The target is a DUF3558 domain-containing protein from Pseudonocardiaceae.

Target sequence: MITRILVPLAALSLLAGCSGSDQPPAASPAPPPPPASNDVKVATDPCSLLTDDEVSAHVGAKVSGAPDDLPTVGRGCRWEAPDGASYVSVILNTPAFPDVGTSAKRAVDVGAKKGSVLADDGRYCLIYVNGGTPWLQFGSQSADTGKPVDKTYECDRSMPLVRRVVANLKW

Starting binder, 72 residues: KKFYRQFHSSDKVFIIKAEMDKGKPRFHVEVDKSGKTSKVENLTAEEFKSFLKDNGVKNYDLLVKYMEKKVQ

The two are predicted to dock like this:
């Protein structure tokens, strides 16, 4: 009485209509964009973080920002003088802030955040600022005029720009 | 035409100058590791790629292509 011969119904309807519709799944109606993450919501244009005028004053020539993304690192803007050696670069990075470890030469106050100076050899400056996501890579260089400068020259003179970028990021 | 770029990778800071020399790009690289600086000059694109790779730069191929485009 208990032994029942199951119902192997598998056959039914499934197969009847299963023209396997080998049609590609119409699961391609234009789906909505992927859900935005916090990183995507912060779509700041790096070229909006400084004005051309304030960078021109720093560089000593009339310059305009142009998009300049660093591959696999982040979205950036570069203001470059015609000599190619005088520039300012701002990159907003979305990969996690790196361990700068022994590469950090010193900390600097840049407004609401601390920056790490990674390079300052008189004529160039590299500063990383951990604002979370994105975080800031600021780079600058001045042309070599043959006159000696202090080791911190380019970084010291860049501080007003770095602080402006941090303020505009509203961290 | 010249193009300059700086970046950090691992425990090193790279300071790079690219320039065109007789129609071919040449690369000059300074590496700072914990305050100790070394320089290599006049690298071809392939030598520059190998140098970045040997120094642990994971995106070395893309960086070389980026620098090549910028100096043209």
């Amino acid at each position: 009485m208990i032994t029942r011969i199951l119902v192997p119904l598998a056959a039914l309807s499934l197969l009847a209509g299963c023209s396997g519709s080998d049609q590609p799944p119409a699961a391609s109606p234009a789906p909505p964009p992927p859900p935005a993450s916090n990183d995507v919501k912060v779509a700041t244009d790096p070229c909006s973080l400084l004005t051309d005028d304030e960078v021109s004053a720093h560089v000593g020539a009339k310059v305009s920002g142009a998009p300049d993304d660093l591959p696999t690192v982040g979205r950036g803007c570069r203001w470059e003088a015609p000599d190619g050696a005088s520039y300012v670069s701002v990159i907003l990075n979305t990969p996690a802030f790196p361990d700068v470890g022994t590469s950090a030469k010193r900390a600097v106050d840049v407004g609401a955040k601390k920056g790490s100076v990674l390079a300052d050899d008189g004529r160039y400056c590299l500063i990383y600022v951990n604002g979370g996501t994105p975080w800031l890579q600021f780079g600058s260089q001045s042309a070599d005029t043959g006159k000696p400068v202090d080791k911190t020259y380019e970084c010291d003179r860049s501080m007003p720009l770095v602080r402006r970028v941090v303020a505009n990021l509203k961290w | 035409k010249k193009f300059y770029r700086q970046f950090h990778s691992s425990d090193k800071v790279f300071i790079i100058k690219a320039e065109m020399d007789k129609g071919k790009p040449r690369f000059h690289v300074e590496v700072d590791k914990s305050g100790k600086t070394s320089k290599v000059e006049n690298l071809t694109a392939e030598e520059f790629k190998s140098f970045l790779k040997d120094n642990g730069v994971k995106n070395y191929d893309l960086l070389v292509k980026y620098m090549e485009k910028k100096v043209q």

Nobody has made or tested any of these binders: the structures are computed, and so is every effect on binding.

In the first round, the starting binder is the baseline. What's the verdict on Q6M? Favourable: binding is predicted to improve, and M6 joins the baseline. Position 6 is in the binder's first strand. Q6 hydrogen-bonds to the target's Y87 and to the backbone of C125 and S140, while resting against Y124 and L126. M6 gives up those side-chain bonds, keeps Y124 and L126, and gains a bond from its own backbone to Q137. A likely reason is that a greasy side chain suits Y124 and L126 better than a polar one. Nearby, the binder's R5 also loses a bond to S89 and an unfavourable closeness to R78, so the credit may be shared.

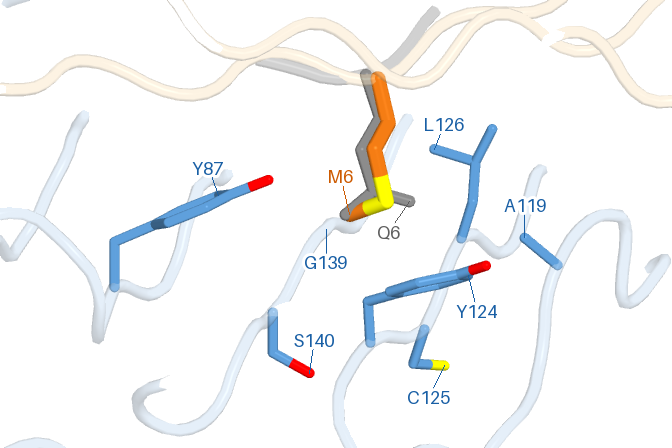
Q6M in close-up, with the old side chain in gray, the new one in orange and target residues, including Y87, Y124, C125, L126 and S140, in blue. Throughout, dashed lines are the polar contacts of just the one model drawn; some don't hold up in repeat predictions, and the text doesn't count them.

Now F3Y, also in the first strand. Is it likely to be harmful to binding? No, it's likely neutral, so F3 stays. In the baseline, F3 sits against the target's R78. Y3 keeps that contact and adds D68, which it both touches and hydrogen-bonds. The binder's R5 picks up a salt bridge with D68 too, and Y66 bonds to the backbone of D69. That is a lot of new polar contact for no predicted gain, and the contacts alone don't explain why. Perhaps D68, already paired with the binder's K70, has little more to offer.

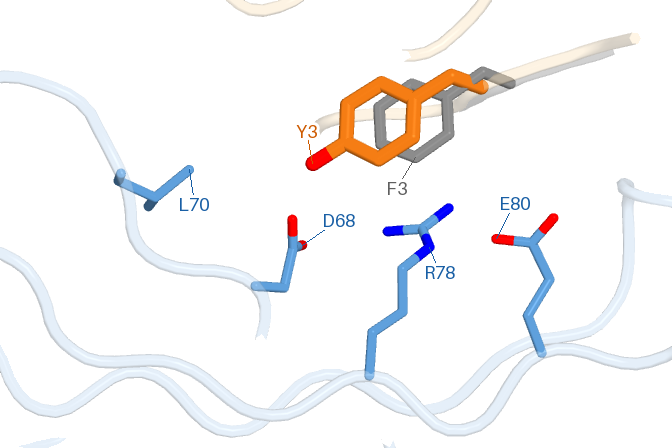
F3Y in close-up, with the target's D68, L70, R78 and E80.

Two positions past M6 is H8, which touches the target's V100, L118 and Y128 and hydrogen-bonds to S103. True or false: H8E makes the binder a weaker binder of the target? False; its binding is predicted to barely shift, and H8 stays. E8 still bonds to S103, still lies against L118 and Y128, and keeps the backbone bond to Y128. It swaps the touch on V100 for one on S103, and elsewhere the binder's E30 loses its bond to Y124. With most of the local contacts intact, a flat result seems reasonable: either polar side chain can serve S103.

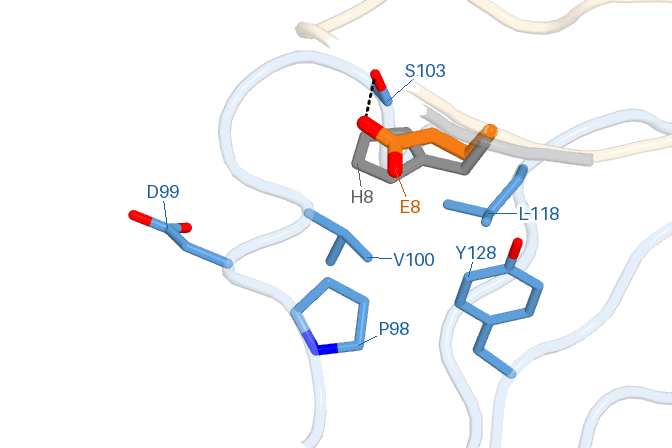
H8E in close-up, with the target's P98, D99, V100, S103, L118 and Y128.

Back to position 3, this time with a positive charge. Is binding better after F3R, or not? Not better; it's predicted to be unchanged, and F3 remains in the baseline. R3 forms salt bridges with two acidic target residues, D68 and E80, which looks like a bargain. But it also lies against R78, another positive charge, where F3 brought none. The likely reading is that the attraction and the repulsion roughly cancel. Like Y3, R3 shows that extra polar contact here needn't bring extra predicted binding.

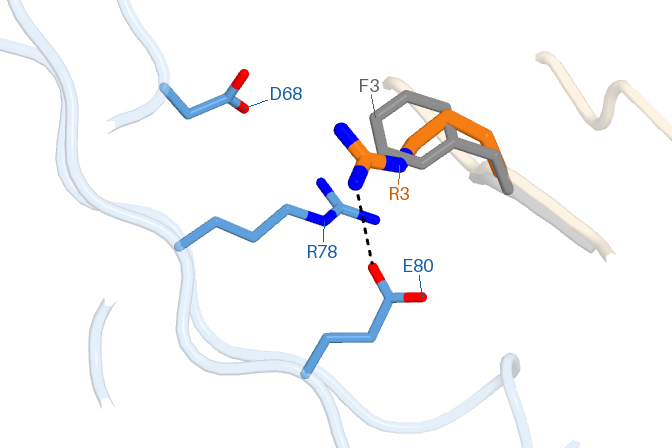
F3R in close-up, with the target's D68, R78 and E80.

Next is a residue in the binder's third strand, where E30 hydrogen-bonds to the target's Y124. True or false: E30F strengthens binding to the target? False; binding is predicted to be essentially unchanged, and E30 stays. F30 can't replace the bond, and it settles against nothing on the target. An aromatic ring might have been expected to find Y124, but in the model it doesn't. Since losing the bond costs nothing visible, it probably contributes little. The same bond also vanishes with H8E, again without a predicted drop.

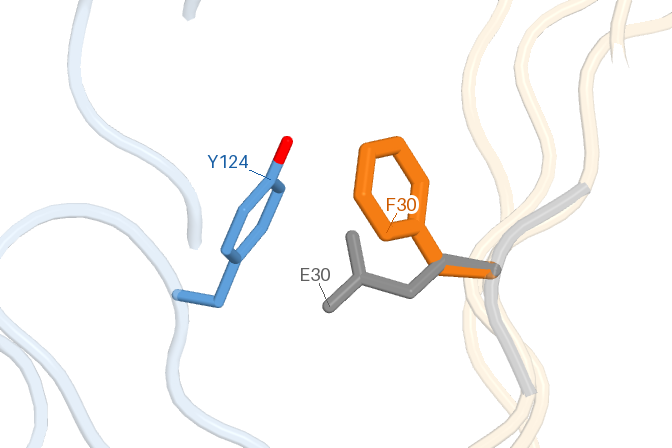
E30F in close-up, with the target's Y124.

In a loop of the binder, N59 lies near the target's T72 and V73, grazing both. What's the verdict on N59V? Neutral. Binding's predicted to be unchanged, so N59 stays. V59 loses even that light touch, and E30 again drops its bond to Y124. Valine is greasier than asparagine, but that is no help when it reaches nothing. There is little contact to lose here in the first place, which probably explains the flat result.

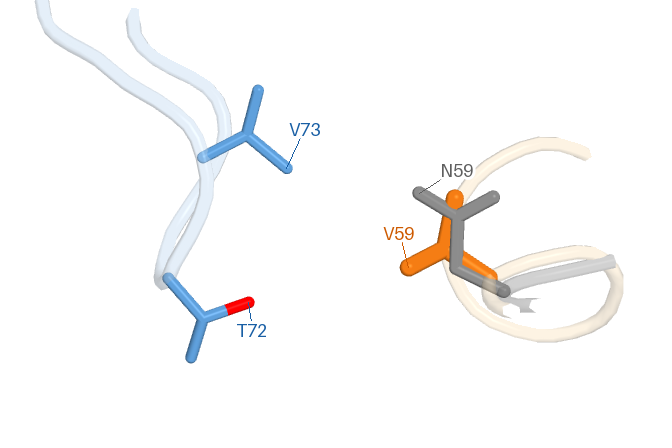
N59V in close-up, with the target's T72 and V73.

Just along from that loop, in the binder's second helix, L62 only skims T72 in the current baseline. Is L62E likely to be harmful to binding? No, it's likely beneficial, and E62 joins M6 in the baseline. E62 hydrogen-bonds to T72 twice over, to its side chain and to its backbone, and it also rests against L70. The binder's N59 now settles against T72 as well, while Y4 gives up a contact with A85. The gain probably comes from polarity: T72 offers hydrogen-bonding partners that leucine can't use and glutamate can.

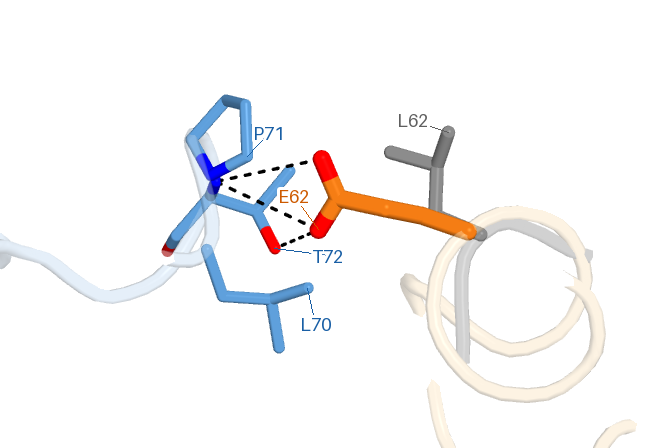
L62E in close-up, with the target's L70, P71 and T72.

Near the start of the binder, K2 grazes the target's E80 and G84. True or false: K2Y makes the binder a weaker binder of the target? False; its binding is predicted to hardly move, and K2 stays. Y2 grazes the same two residues and D83 besides. Swapping a positive charge for an aromatic ring close to acidic residues might sound costly, but K2 makes no salt bridge to lose. At the edge of the contact, neither side chain seems to be doing much.

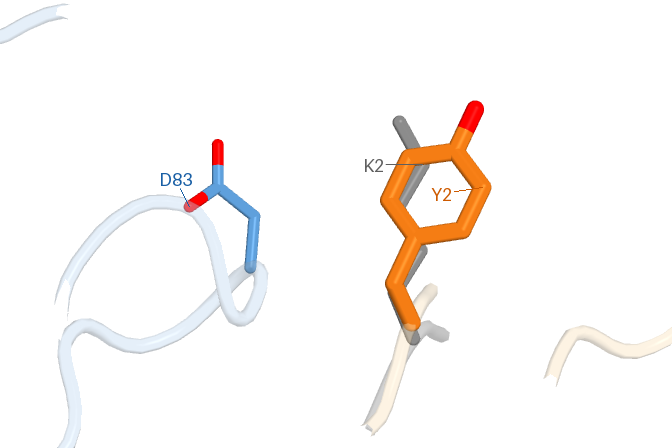
K2Y in close-up, with the target's D83.

Farther along the second helix, K70 forms a salt bridge with the target's D68. Is binding better after K70G, or not? Not. It's predicted to be worse, and K70 stays. G70 has no side chain, so the salt bridge goes and nothing takes its place. F3 gains a contact with E80 and Y4 one with A85, but M6 loses its backbone bond to Q137. The missing charge pair is the most direct explanation, though glycine also tends to loosen a helix, and this mutation alone can't separate the two.

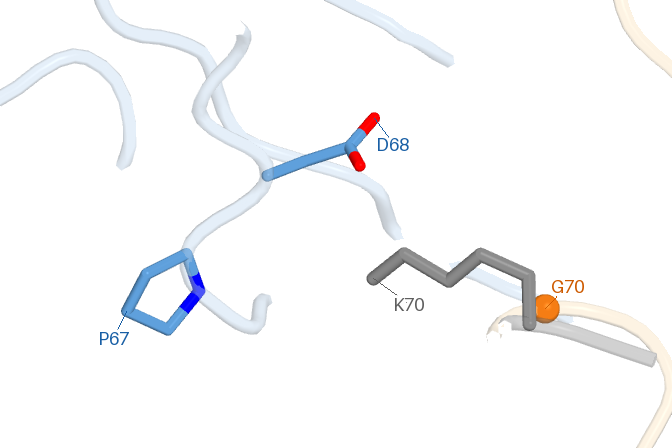
K70G in close-up, with the target's P67 and D68.

Y4, in the first strand, lies against the target's Y87 and Q141, and its backbone bonds to R78. True or false: Y4F strengthens binding to the target? False; the prediction is essentially no change, and Y4 stays. The mutation removes only a hydroxyl group. F4 keeps every one of those contacts and adds A85. Because Y4's hydroxyl has no hydrogen bond to the target in the baseline, there is probably little to lose by removing it. What the two residues share, an aromatic ring, is what meets the target.

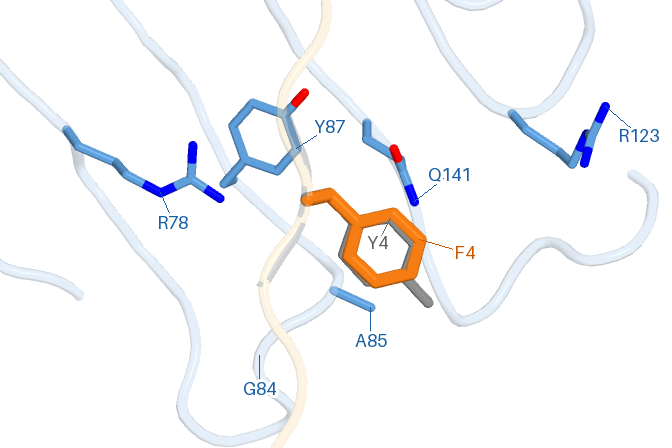
Y4F in close-up, with the target's R78, G84, A85, Y87, R123 and Q141.

Now a residue in the binder's first helix, away from the target. What's the verdict on E46D? Neutral. Binding's predicted to stay the same, and E46 is kept. Neither E46 nor D46 touches the target, and no contact changes elsewhere. The mutation shortens the side chain and keeps its negative charge, so there is little reason to expect a shift at the interface.

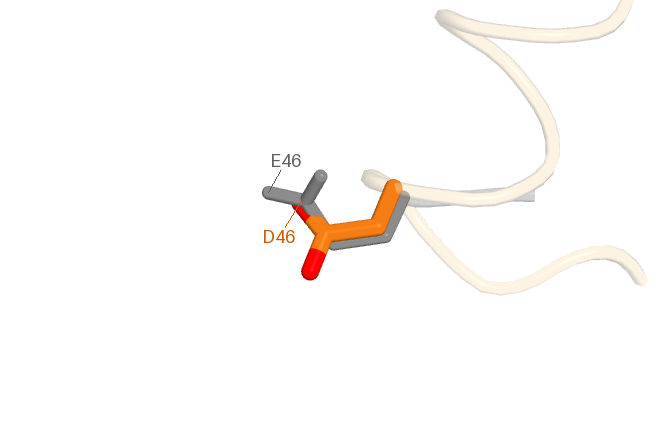
E46D in close-up, with no target residue near enough to be drawn.

Position 70 comes up again, now with a small polar side chain. Is K70S likely to be harmful to binding? Yes, the prediction is that it's harmful, so K70 stays. S70 doesn't reach the target, and the salt bridge with D68 is lost as it was with G70. R5 forms its own salt bridge with D68, but it also moves close to R78, a like charge. N59 lets go of T72, and E62 loses its contact with L70. Two different replacements now give the same result, which points towards the long, positive side chain as the part that matters.

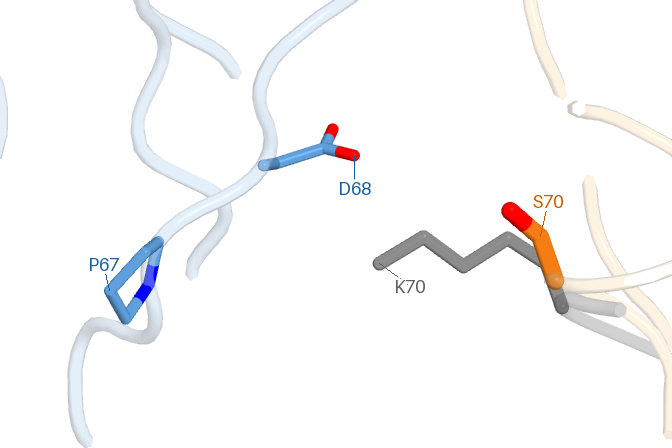
K70S in close-up, with the target's P67 and D68.

Between M6 and H8 sits F7, which only brushes the target's L126, Y128 and Q137. True or false: F7W makes the binder a weaker binder of the target? True, it's predicted to become weaker, and F7 stays. W7 actually makes firmer contact, lying against L70 and V73. But its neighbours suffer: M6 loses its backbone bond to Q137, H8 loses its own to Y128, and N59 comes away from T72. The larger tryptophan probably disturbs the strand around it, and its new contacts don't make up for that.

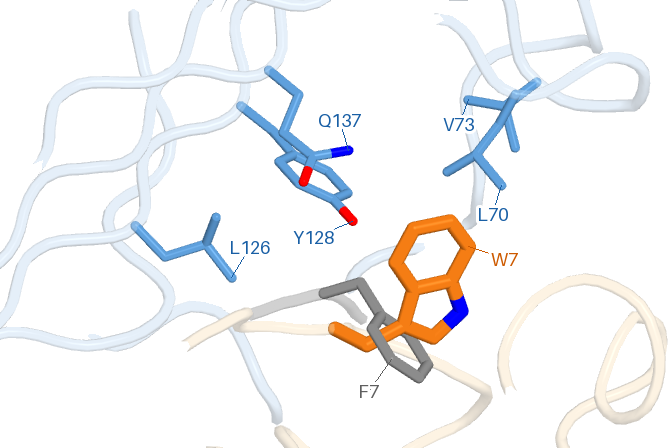
F7W in close-up, with the target's L70, V73, L126, Y128 and Q137.

F3Y returns, now with E62 in the baseline. Is binding better after it this time, or not? Not better; it's predicted to be unchanged, and F3 stays. Y3 again touches R78 and D68 and hydrogen-bonds to D68, and R5 again forms a salt bridge with D68. M6 gains a contact with G139. This time, though, K70 loses its salt bridge with D68. One likely reading is a trade, with Y3 and R5 taking over the partner that K70 gives up.

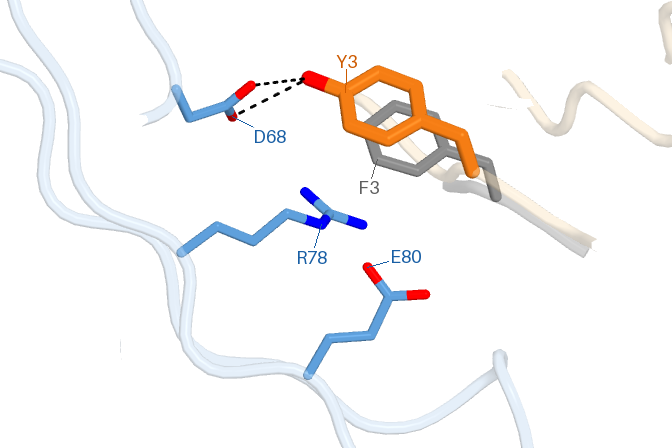
F3Y in close-up against the updated baseline, with the target's D68, R78 and E80.

In the binder's second strand, I15 lies against the target's Y124. True or false: I15H strengthens binding to the target? False; binding is predicted to get weaker, and I15 stays. H15 still touches Y124, so the contact survives but its character changes: histidine is more polar than isoleucine, and probably a poorer match for this spot. Away from the mutation, N59 loses T72, and E62 loses L70 and its bond to T72's backbone. Those losses may matter as much as the local change.

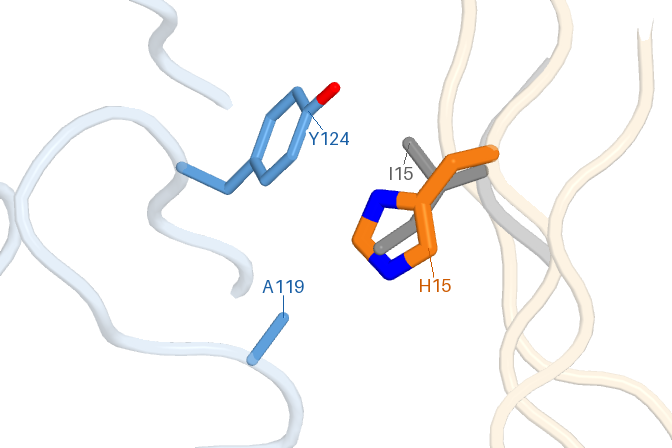
I15H in close-up, with the target's A119 and Y124.

D32, in the third strand, forms a salt bridge with the target's K105. What's the verdict on D32Y? Neutral. Binding's predicted to be unchanged, so D32 stays. Y32 makes no lasting contact of its own, and the salt bridge disappears. Y4 gains A85 and M6 gains G139, which may offset the loss, but the contacts don't settle it. Compare K70, whose salt bridge can't be dropped so cheaply: the same kind of bond can be worth different amounts in different places.

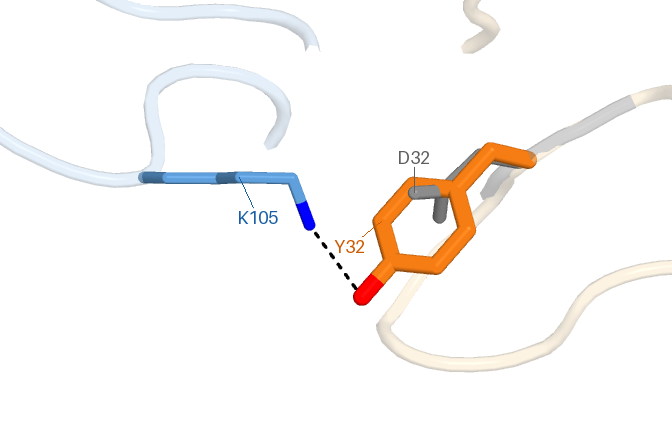
D32Y in close-up, with the target's K105.

Position 7 again, with a smaller, more polar ring. Is F7H likely to be harmful to binding? Yes, it's likely harmful by prediction, and F7 stays. H7 loses the light touch on the target. M6 gains C125 and G139, and Y4 gains D144, yet the backbone bonds from M6 to Q137 and from H8 to Y128 are lost, just as they are with W7. Since a bulkier ring and a more polar one both fail, phenylalanine probably matters for keeping this strand in place more than for its own contacts.

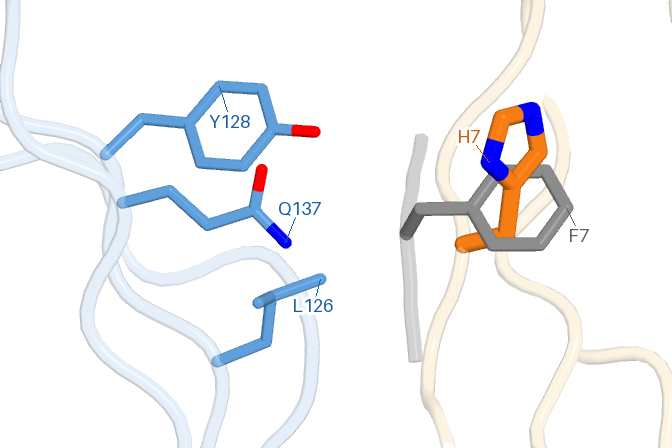
F7H in close-up, with the target's L126, Y128 and Q137.

Y4 also gets a larger ring. True or false: Y4W makes the binder a weaker binder of the target? False; its binding is predicted to barely shift, and Y4 stays. W4 keeps the contacts with Y87 and Q141 and the backbone bond to R78. With F4 also neutral, the position seems to accept any of the three aromatic residues, probably because each offers the target a similar flat, largely greasy surface.

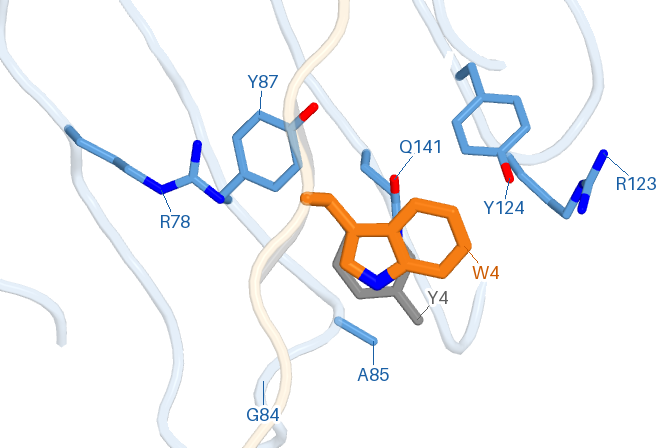
Y4W in close-up, with the target's R78, G84, A85, Y87, R123, Y124 and Q141.

The best design is therefore the starting binder with Q6M/L62E, predicted to bind far better than the start.

Final binder: KKFYRMFHSSDKVFIIKAEMDKGKPRFHVEVDKSGKTSKVENLTAEEFKSFLKDNGVKNYDELVKYMEKKVQ

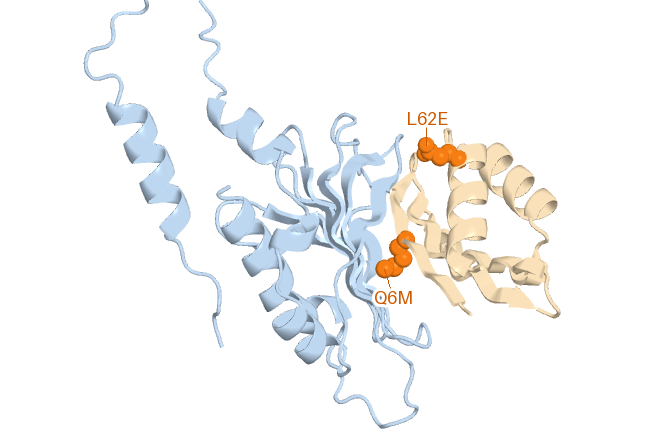
The whole final complex, with the target in pale blue, the binder in pale orange and the side chains that differ from the start, M6 and E62, as orange spheres.

So what does this target want from a binder? The predictions favor a greasy side chain at position 6, against the target's Y124 and L126, and an acidic one at position 62, where T72 offers hydrogen bonds. They favor keeping lysine at 70 to pair with D68, since both glycine and serine there look worse. They also favor phenylalanine at 7 and isoleucine at 15, although only histidine was tried at 15 and contacts elsewhere changed along with it.

Other positions are more forgiving. An aromatic residue at 4 works whether it is tyrosine, phenylalanine or tryptophan. Positions 2, 3, 8, 30, 32 and 59 each accept the changes tried, with no predicted gain.

What to avoid is judging a mutation by its new contacts alone. W7 finds new partners and is still predicted to bind less well, while R3 gains two salt bridges and goes nowhere. It helps to ask what a mutation does to its neighbours, and whether the new side chain matches the chemistry of the target residues it meets.